Biochemist: The target is a C39 family peptidase from Caldilineaceae, possibly just one domain of it: MQRAVTLRRAHPPAKRSKTMSRLSRVRYEAQLEDGYCLPACARMVLAALDVPLSQQAIALRLQTSDAGTPFSRLRRLADANLNVDVQAGGTIEQISTAIAADIPVIAAVDATWLPHAQIESPHAVVVVNLSASQISILDPAAGNEVIDVPLDAWLAAWIEMDCIYAVITR

The starting binder is a nanobody, numbered sequentially along its chain: QVQLVESGGGLVQSGDSLRLSCTASGRDFSIYTLGWYRQAPGKRRELVADIDTDDNTFYADSVKGRFTISRDNTKDTVYLQMNSLKPEDTAVYYCNAVNEKTIDEYWGKGTQVTVSS

Backbone model:
Amino acid sequence: MQRAVTLRRAHPPAKRSKTMSRLSRVRYEAQLEDGYCLPACARMVLAALDVPLSQQAIALRLQTSDAGTPFSRLRRLADANLNVDVQAGGTIEQISTAIAADIPVIAAVDATWLPHAQIESPHAVVVVNLSASQISILDPAAGNEVIDVPLDAWLAAWIEMDCIYAVITR
Amino acid sequence: QVQLVESGGGLVQSGDSLRLSCTASGRDFSIYTLGWYRQAPGKRRELVADIDTDDNTFYADSVKGRFTISRDNTKDTVYLQMNSLKPEDTAVYYCNAVNEKTIDEYWGKGTQVTVSS
Repeated sequence: MQRAVTLRRAHPPAKRSKTMSRLSRVRYEAQLEDGYCLPACARMVLAALDVPLSQQAIALRLQTSDAGTPFSRLRRLADANLNVDVQAGGTIEQISTAIAADIPVIAAVDATWLPHAQIESPHAVVVVNLSASQISILDPAAGNEVIDVPLDAWLAAWIEMDCIYAVITR
Repeated sequence: QVQLVESGGGLVQSGDSLRLSCTASGRDFSIYTLGWYRQAPGKRRELVADIDTDDNTFYADSVKGRFTISRDNTKDTVYLQMNSLKPEDTAVYYCNAVNEKTIDEYWGKGTQVTVSS
């Protein structure tokens, strides 16, 4: 009962964690080549779970081509220790719930609607934070670490891809 | 709507083979990626194998070299040939069909495979 610190202070478990939160451990990785946006997104979220798959290993498993990777193929990453959930028709509330649970979200977007994007076409990004007005993403094609996207631009981009998203959890 | 019906499960001994079949009704099966999943008691449902519309296949590491997925679009059927079965392969096996563009998805009710040692 060394929660004497907690009981006497009644407050602190998140402050006293010895491990960084998963969201804080998600690190930007640029896609290795055209068509690798989904492997790069998967790499970023898996590395934060201490799953040591490279983008190349992921691309082989997903059978990524120069046309990219169908989003549902993320399910091939599941095993006895990893759950992969792929959904269409997602909502901002579902993204908010995932972020509040310390879970990054991989989302399919039409990059045409993203103000920063220099590519056209279906694309994949990692959501790492959400506020009332903005969504914070890692875009493997952009070369920047975190990009804040106005929520109306996000919704336009996401709706064009049927609001498809995935989460990977232990 | 697609309705999926699995068959071919049963009780076998370690080292035996089984062939599972899954037949679809309702819609053209050729537009779906077809898969086999399994769930052992107390465990998560896991992907075993899938085959896309171009006949590219994927296998979980635990079954590579022992299991073979194939499809016959003229019969609206997907197969799982399971060789060299182990007690660890004991599970309910589920057929799955997913449209990779729309994420529309259908599941069968499952067929039990039991491998005794």

Where do they meet?

Structural biologist: At an arginine-rich patch, where the target's helices present Arg61, Arg73, Arg75 and Arg76 beside loop and strand residues. The nanobody uses CDR2, CDR3 and some framework. All structures here, and all gains, losses and ties, are computed rather than measured. Each round edits the best design so far, the parent.

Biochemist: The binder's Asp50, in CDR2, forms a salt bridge with target Arg76. Which way does Asp50Leu push binding?

Structural biologist: Sharply downward, in the prediction, and no reliable pose emerges. Leucine probably leaves the arginine without a polar partner.

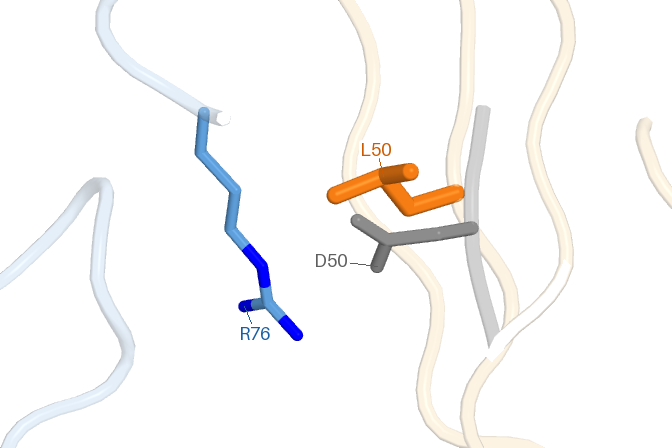
Asp50Leu beside target Arg76, with the old side chain gray, the new one orange and target residues blue. Dashes in these pictures mark polar contacts in a single prediction; the discussion ignores those that don't recur across predictions.

Biochemist: In CDR2, Thr57 hydrogen-bonds through its backbone to target Gln63, and Phe58 rests against target Arg61 and Arg76. In CDR3, Ile103 contacts the target's Ser72, Val86, Ala88 and Ile164. Should Thr57Ser/Phe58Leu/Ile103Val enhance or reduce affinity?

Structural biologist: It is expected to reduce it greatly, with no dependable placement. All three side chains shrink, perhaps loosening the fit, but I can't single one out.

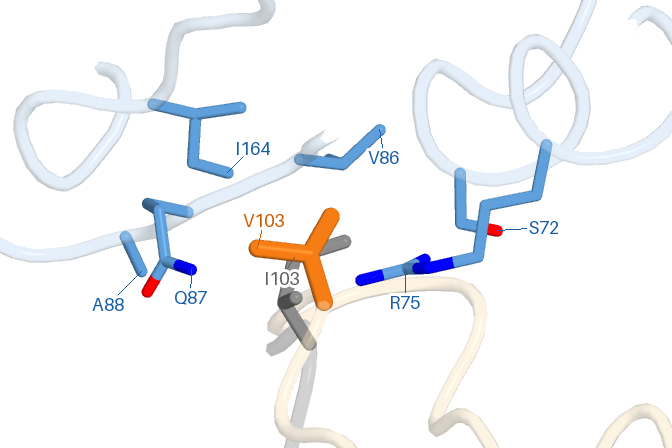
Ile103Val among target Ser72, Val86, Ala88 and Ile164.

Biochemist: I need a binder at least as good as the parent. Does Asp50Gln, replacing the salt-bridge partner of target Arg76, clear that bar?

Structural biologist: Yes, it is predicted to surpass it, and becomes the parent. Gln50 hydrogen-bonds to Arg76. Taken with leucine, that suggests this position needs polarity but no charge, and glutamine's extra reach may help.

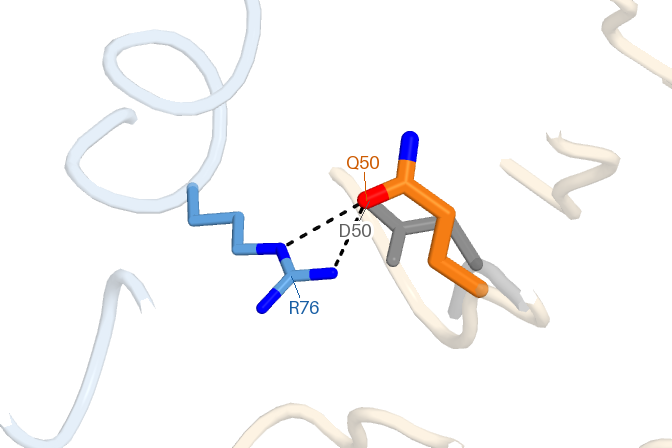
Asp50Gln beside target Arg76.

Biochemist: What happens to affinity when Phe58Met replaces the ring lying against target Arg61 and Arg76?

Structural biologist: Predicted affinity falls steeply, and the pose becomes uncertain. A flat aromatic face suits arginine side chains, and flexible methionine probably can't imitate it.

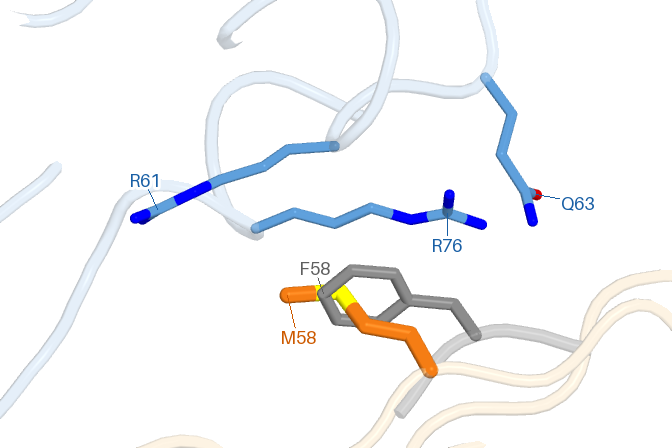
Phe58Met near target Arg61, Gln63 and Arg76.

Biochemist: Thr57 has that backbone bond to target Gln63. I claim Thr57Ala improves on the parent. Do you agree?

Structural biologist: I disagree; the two are predicted to be about equal, so the parent stays. Ala57 keeps the bond, which needs no particular side chain. Elsewhere, the binder's Glu100 gains packing against target Arg73.

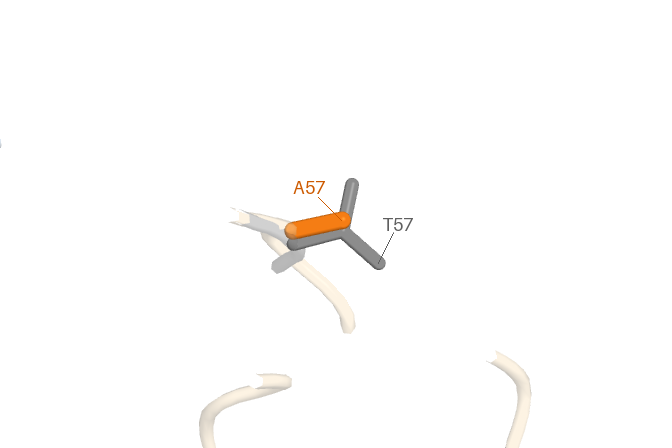
Thr57Ala, with no target residue close enough to draw.

Biochemist: Glu100, in CDR3, lies against target Pro70 and forms a salt bridge with target Arg73. Where does Glu100Asp send binding?

Structural biologist: Far downward, by the prediction, with no credible pose. The charge survives, but one carbon less may be too short to preserve both contacts.

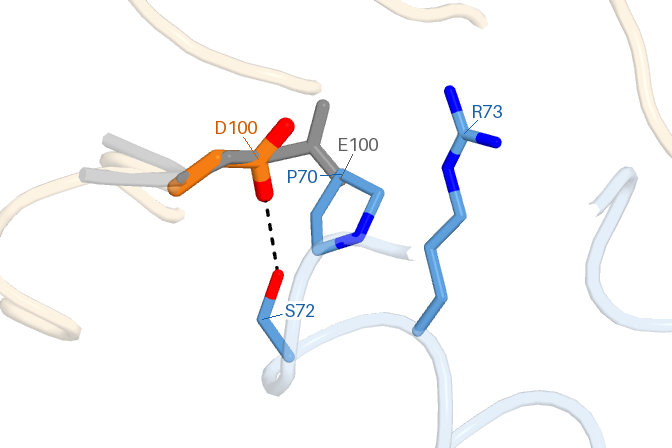
Glu100Asp near target Pro70, Ser72 and Arg73.

Biochemist: Asp52, in CDR2, also pairs with target Arg73. Is Asp52Glu expected to strengthen or weaken binding?

Structural biologist: To weaken it severely, leaving the complex without a clear arrangement. The longer side chain may overshoot its partner, so charge alone seems insufficient.

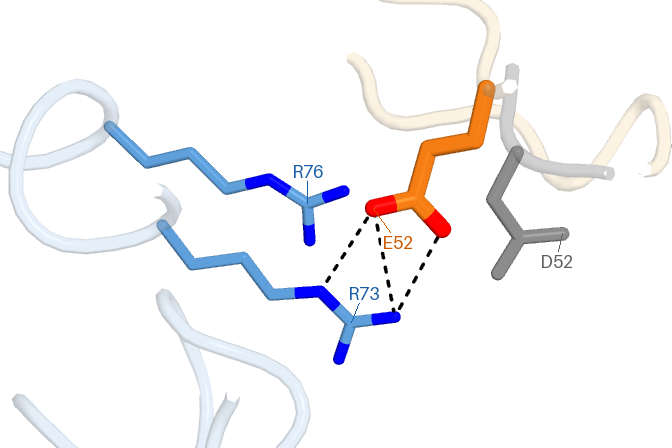
Asp52Glu near target Arg73 and Arg76.

Biochemist: Glu100Trp puts a large ring where the acid meets target Pro70 and Arg73. Is it at least as good as the parent?

Structural biologist: Yes, it is predicted to roughly match it, but in a different pose, and isn't carried forward. Trp100 lies along the target's Ala67, Gly68, Thr69 and Pro70. That broad contact may offset the lost salt bridge, though it doesn't show that tryptophan fits the original pose.

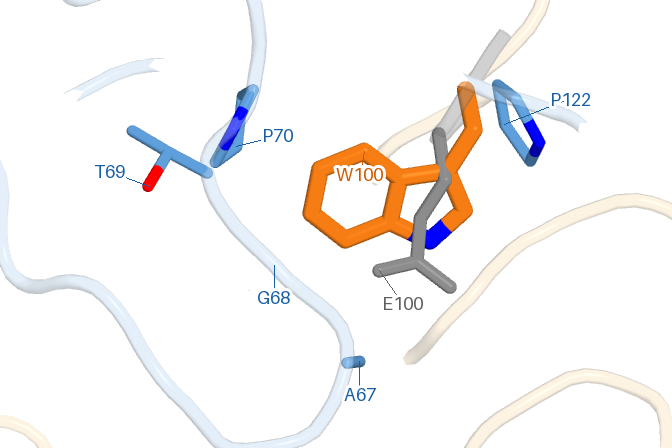
Glu100Trp near target Ala67, Gly68, Thr69 and Pro70, with the old binder laid onto the new pose.

Biochemist: Back to Phe58, against target Arg61 and Arg76. What does Phe58Thr do to affinity?

Structural biologist: Computed affinity drops a long way, and no trustworthy pose remains. Threonine is small and, like methionine, has no ring to offer the arginines.

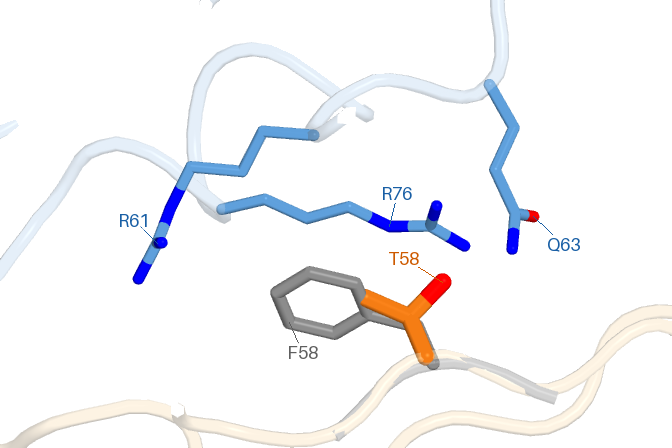
Phe58Thr near target Arg61, Gln63 and Arg76, laid onto the parent's pose.

Biochemist: Val98, in CDR3, only grazes target Arg75. Suppose I say Val98Ile binds better than the parent?

Structural biologist: The prediction agrees, and this becomes the parent. Ile98 brushes target Ser72 as well as Arg75, and Glu100 gains packing against target Arg73. The added carbon may settle the loop, but Thr57Ala produced that same packing without a gain, so the contacts explain little.

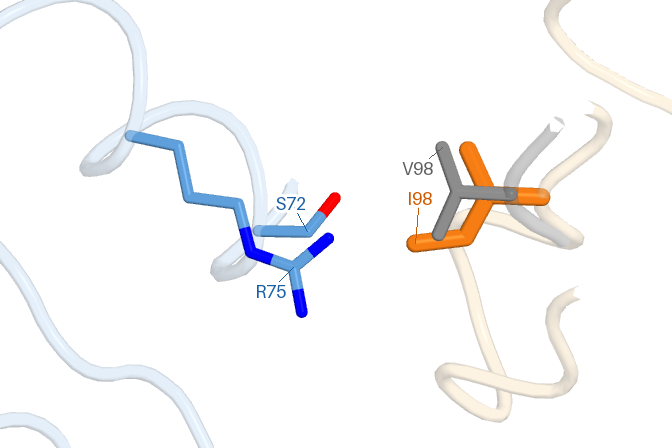
Val98Ile near target Ser72 and Arg75.

Biochemist: Asp52 and Glu100 both pair with target Arg73, while Phe58 covers target Arg61 and Arg76. In which direction does Asp52Trp/Phe58Tyr/Glu100Ser move binding?

Structural biologist: Steeply downward in the model, which finds no convincing pose. Losing both acids around Arg73 is a plausible cause, though tyrosine's share can't be separated.

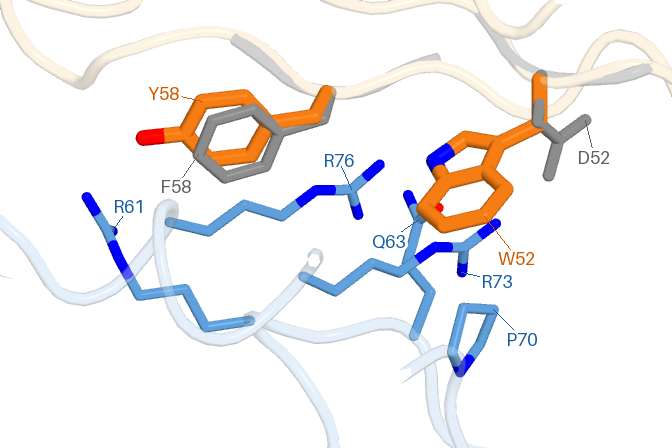
Asp52Trp and Phe58Tyr near target Arg61, Arg73 and Arg76, laid onto the parent's pose.

Biochemist: Asp52Gly/Thr57Asp/Glu100Tyr changes those two acids and the residue whose backbone holds target Gln63. Does it enhance or reduce affinity?

Structural biologist: A large reduction is expected, with the binder's position unresolved. Arg73 again loses both partners, and an acid at 57 evidently doesn't compensate in this combination.

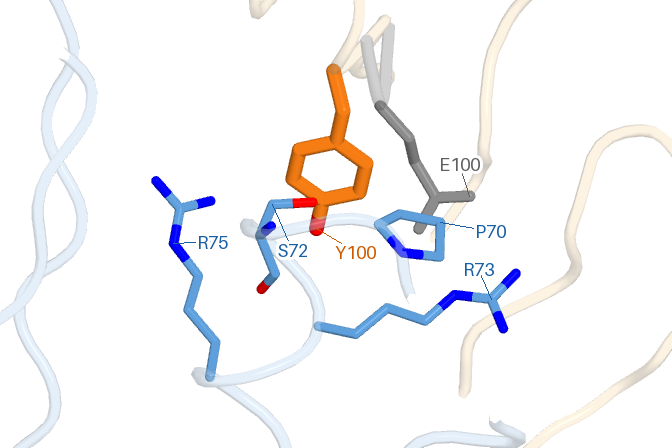
Glu100Tyr near target Pro70, Ser72, Arg73 and Arg75, laid onto the parent's pose.

Biochemist: Leu34 in CDR1 and Asn99 in CDR3 make no lasting target contact, and Thr57 bonds to target Gln63. Does Leu34Met/Thr57Ala/Asn99Leu at least equal the parent?

Structural biologist: Yes, it is predicted to exceed it, and all three edits enter the parent. Ala57 keeps the backbone bond, while Met34 and Leu99 still lack steady target contacts, so the interface doesn't explain the gain. Thr57Ala alone was neutral in an earlier parent. The others might support the loops, but neither is isolated.

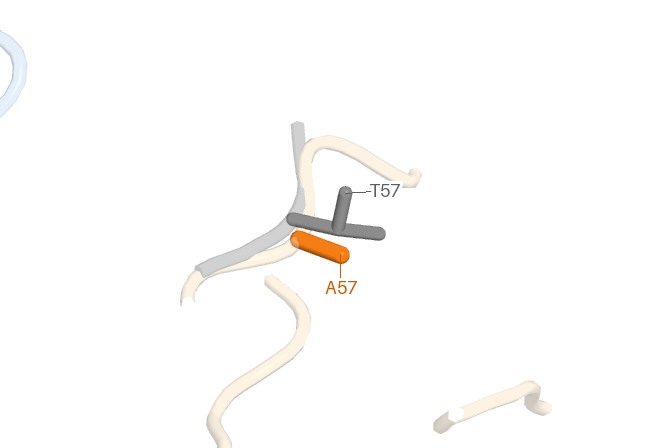
Thr57Ala, with no target residue near enough to show.

Biochemist: Asp52 pairs with target Arg73, Phe58 meets target Arg61 and Arg76, and Ile103 now rests on target Ser72 and Ile164. How does affinity respond to Asp52Pro/Phe58Tyr/Ile103Ser?

Structural biologist: It is predicted to plunge, with no reliable pose. Proline removes an acid and constrains the backbone, tyrosine adds a hydroxyl, and serine gives up hydrophobic bulk. Any could contribute.

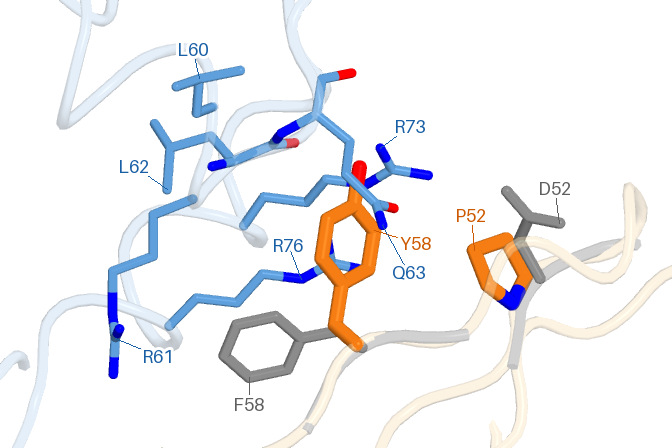
Phe58Tyr and Asp52Pro near target Arg61, Gln63, Arg73 and Arg76, laid onto the parent's pose.

Biochemist: Thr102, in CDR3, lightly touches the target's Ala88, Asp162 and Ile164, while Phe58 and Ile103 have the contacts just described. My claim is that Phe58Met/Thr102Leu/Ile103Leu beats the parent. Agree?

Structural biologist: No, it is predicted to bind far worse, and can't be placed with confidence. Phe58Met alone already caused a large drop, so we learn little about the leucines.

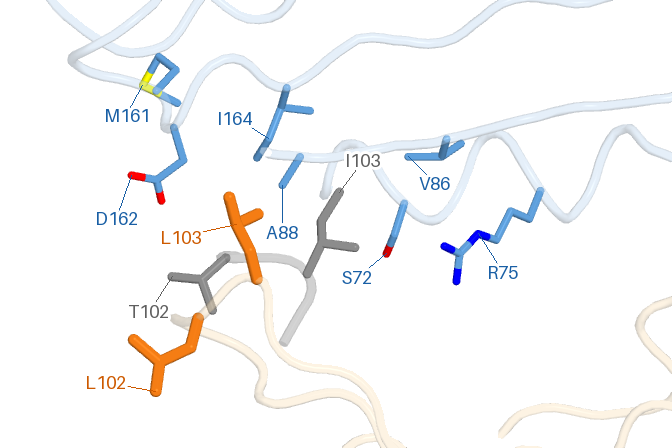
Thr102Leu and Ile103Leu near target Ser72, Ala88, Asp162 and Ile164, laid onto the parent's pose.

Biochemist: Which design comes out best?

Structural biologist: The one carrying Leu34Met/Asp50Gln/Thr57Ala/Val98Ile/Asn99Leu, predicted to bind far better than the start, with a confidently modelled interface: QVQLVESGGGLVQSGDSLRLSCTASGRDFSIYTMGWYRQAPGKRRELVAQIDTDDNAFYADSVKGRFTISRDNTKDTVYLQMNSLKPEDTAVYYCNAILEKTIDEYWGKGTQVTVSS

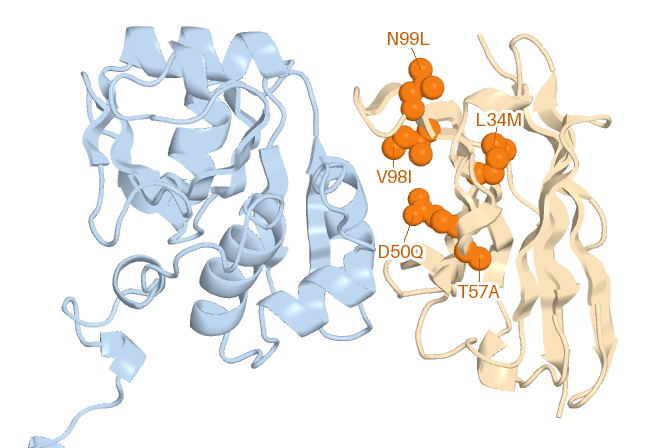
The final complex, with the target pale blue, the binder pale orange and side chains that differ from the start as orange spheres.

Biochemist: So what does this target want from a binder?

Structural biologist: The predictions favor well-fitted partners for its arginines: the binder's Gln50 hydrogen-bonding to Arg76, short Asp52 and longer Glu100 pairing with Arg73, and Phe58 lying against Arg61 and Arg76. Position 57 contributes its backbone, so alanine suffices. Isoleucine is preferred to valine at 98, and Met34 with Leu99 accompanies a further gain.

In the final model, the binder's Asp61 and Glu105 also pair with target Arg61 and Arg75, respectively, and its Arg44, Leu47 and Ile103 add packing. None of these is edited alone, so their requirements are less certain.

The predictions argue against leucine at 50, methionine or threonine at 58, swapping aspartate and glutamate at 52 or 100, and combinations that strip both acids from Arg73. On this surface, length and shape appear to matter as much as charge.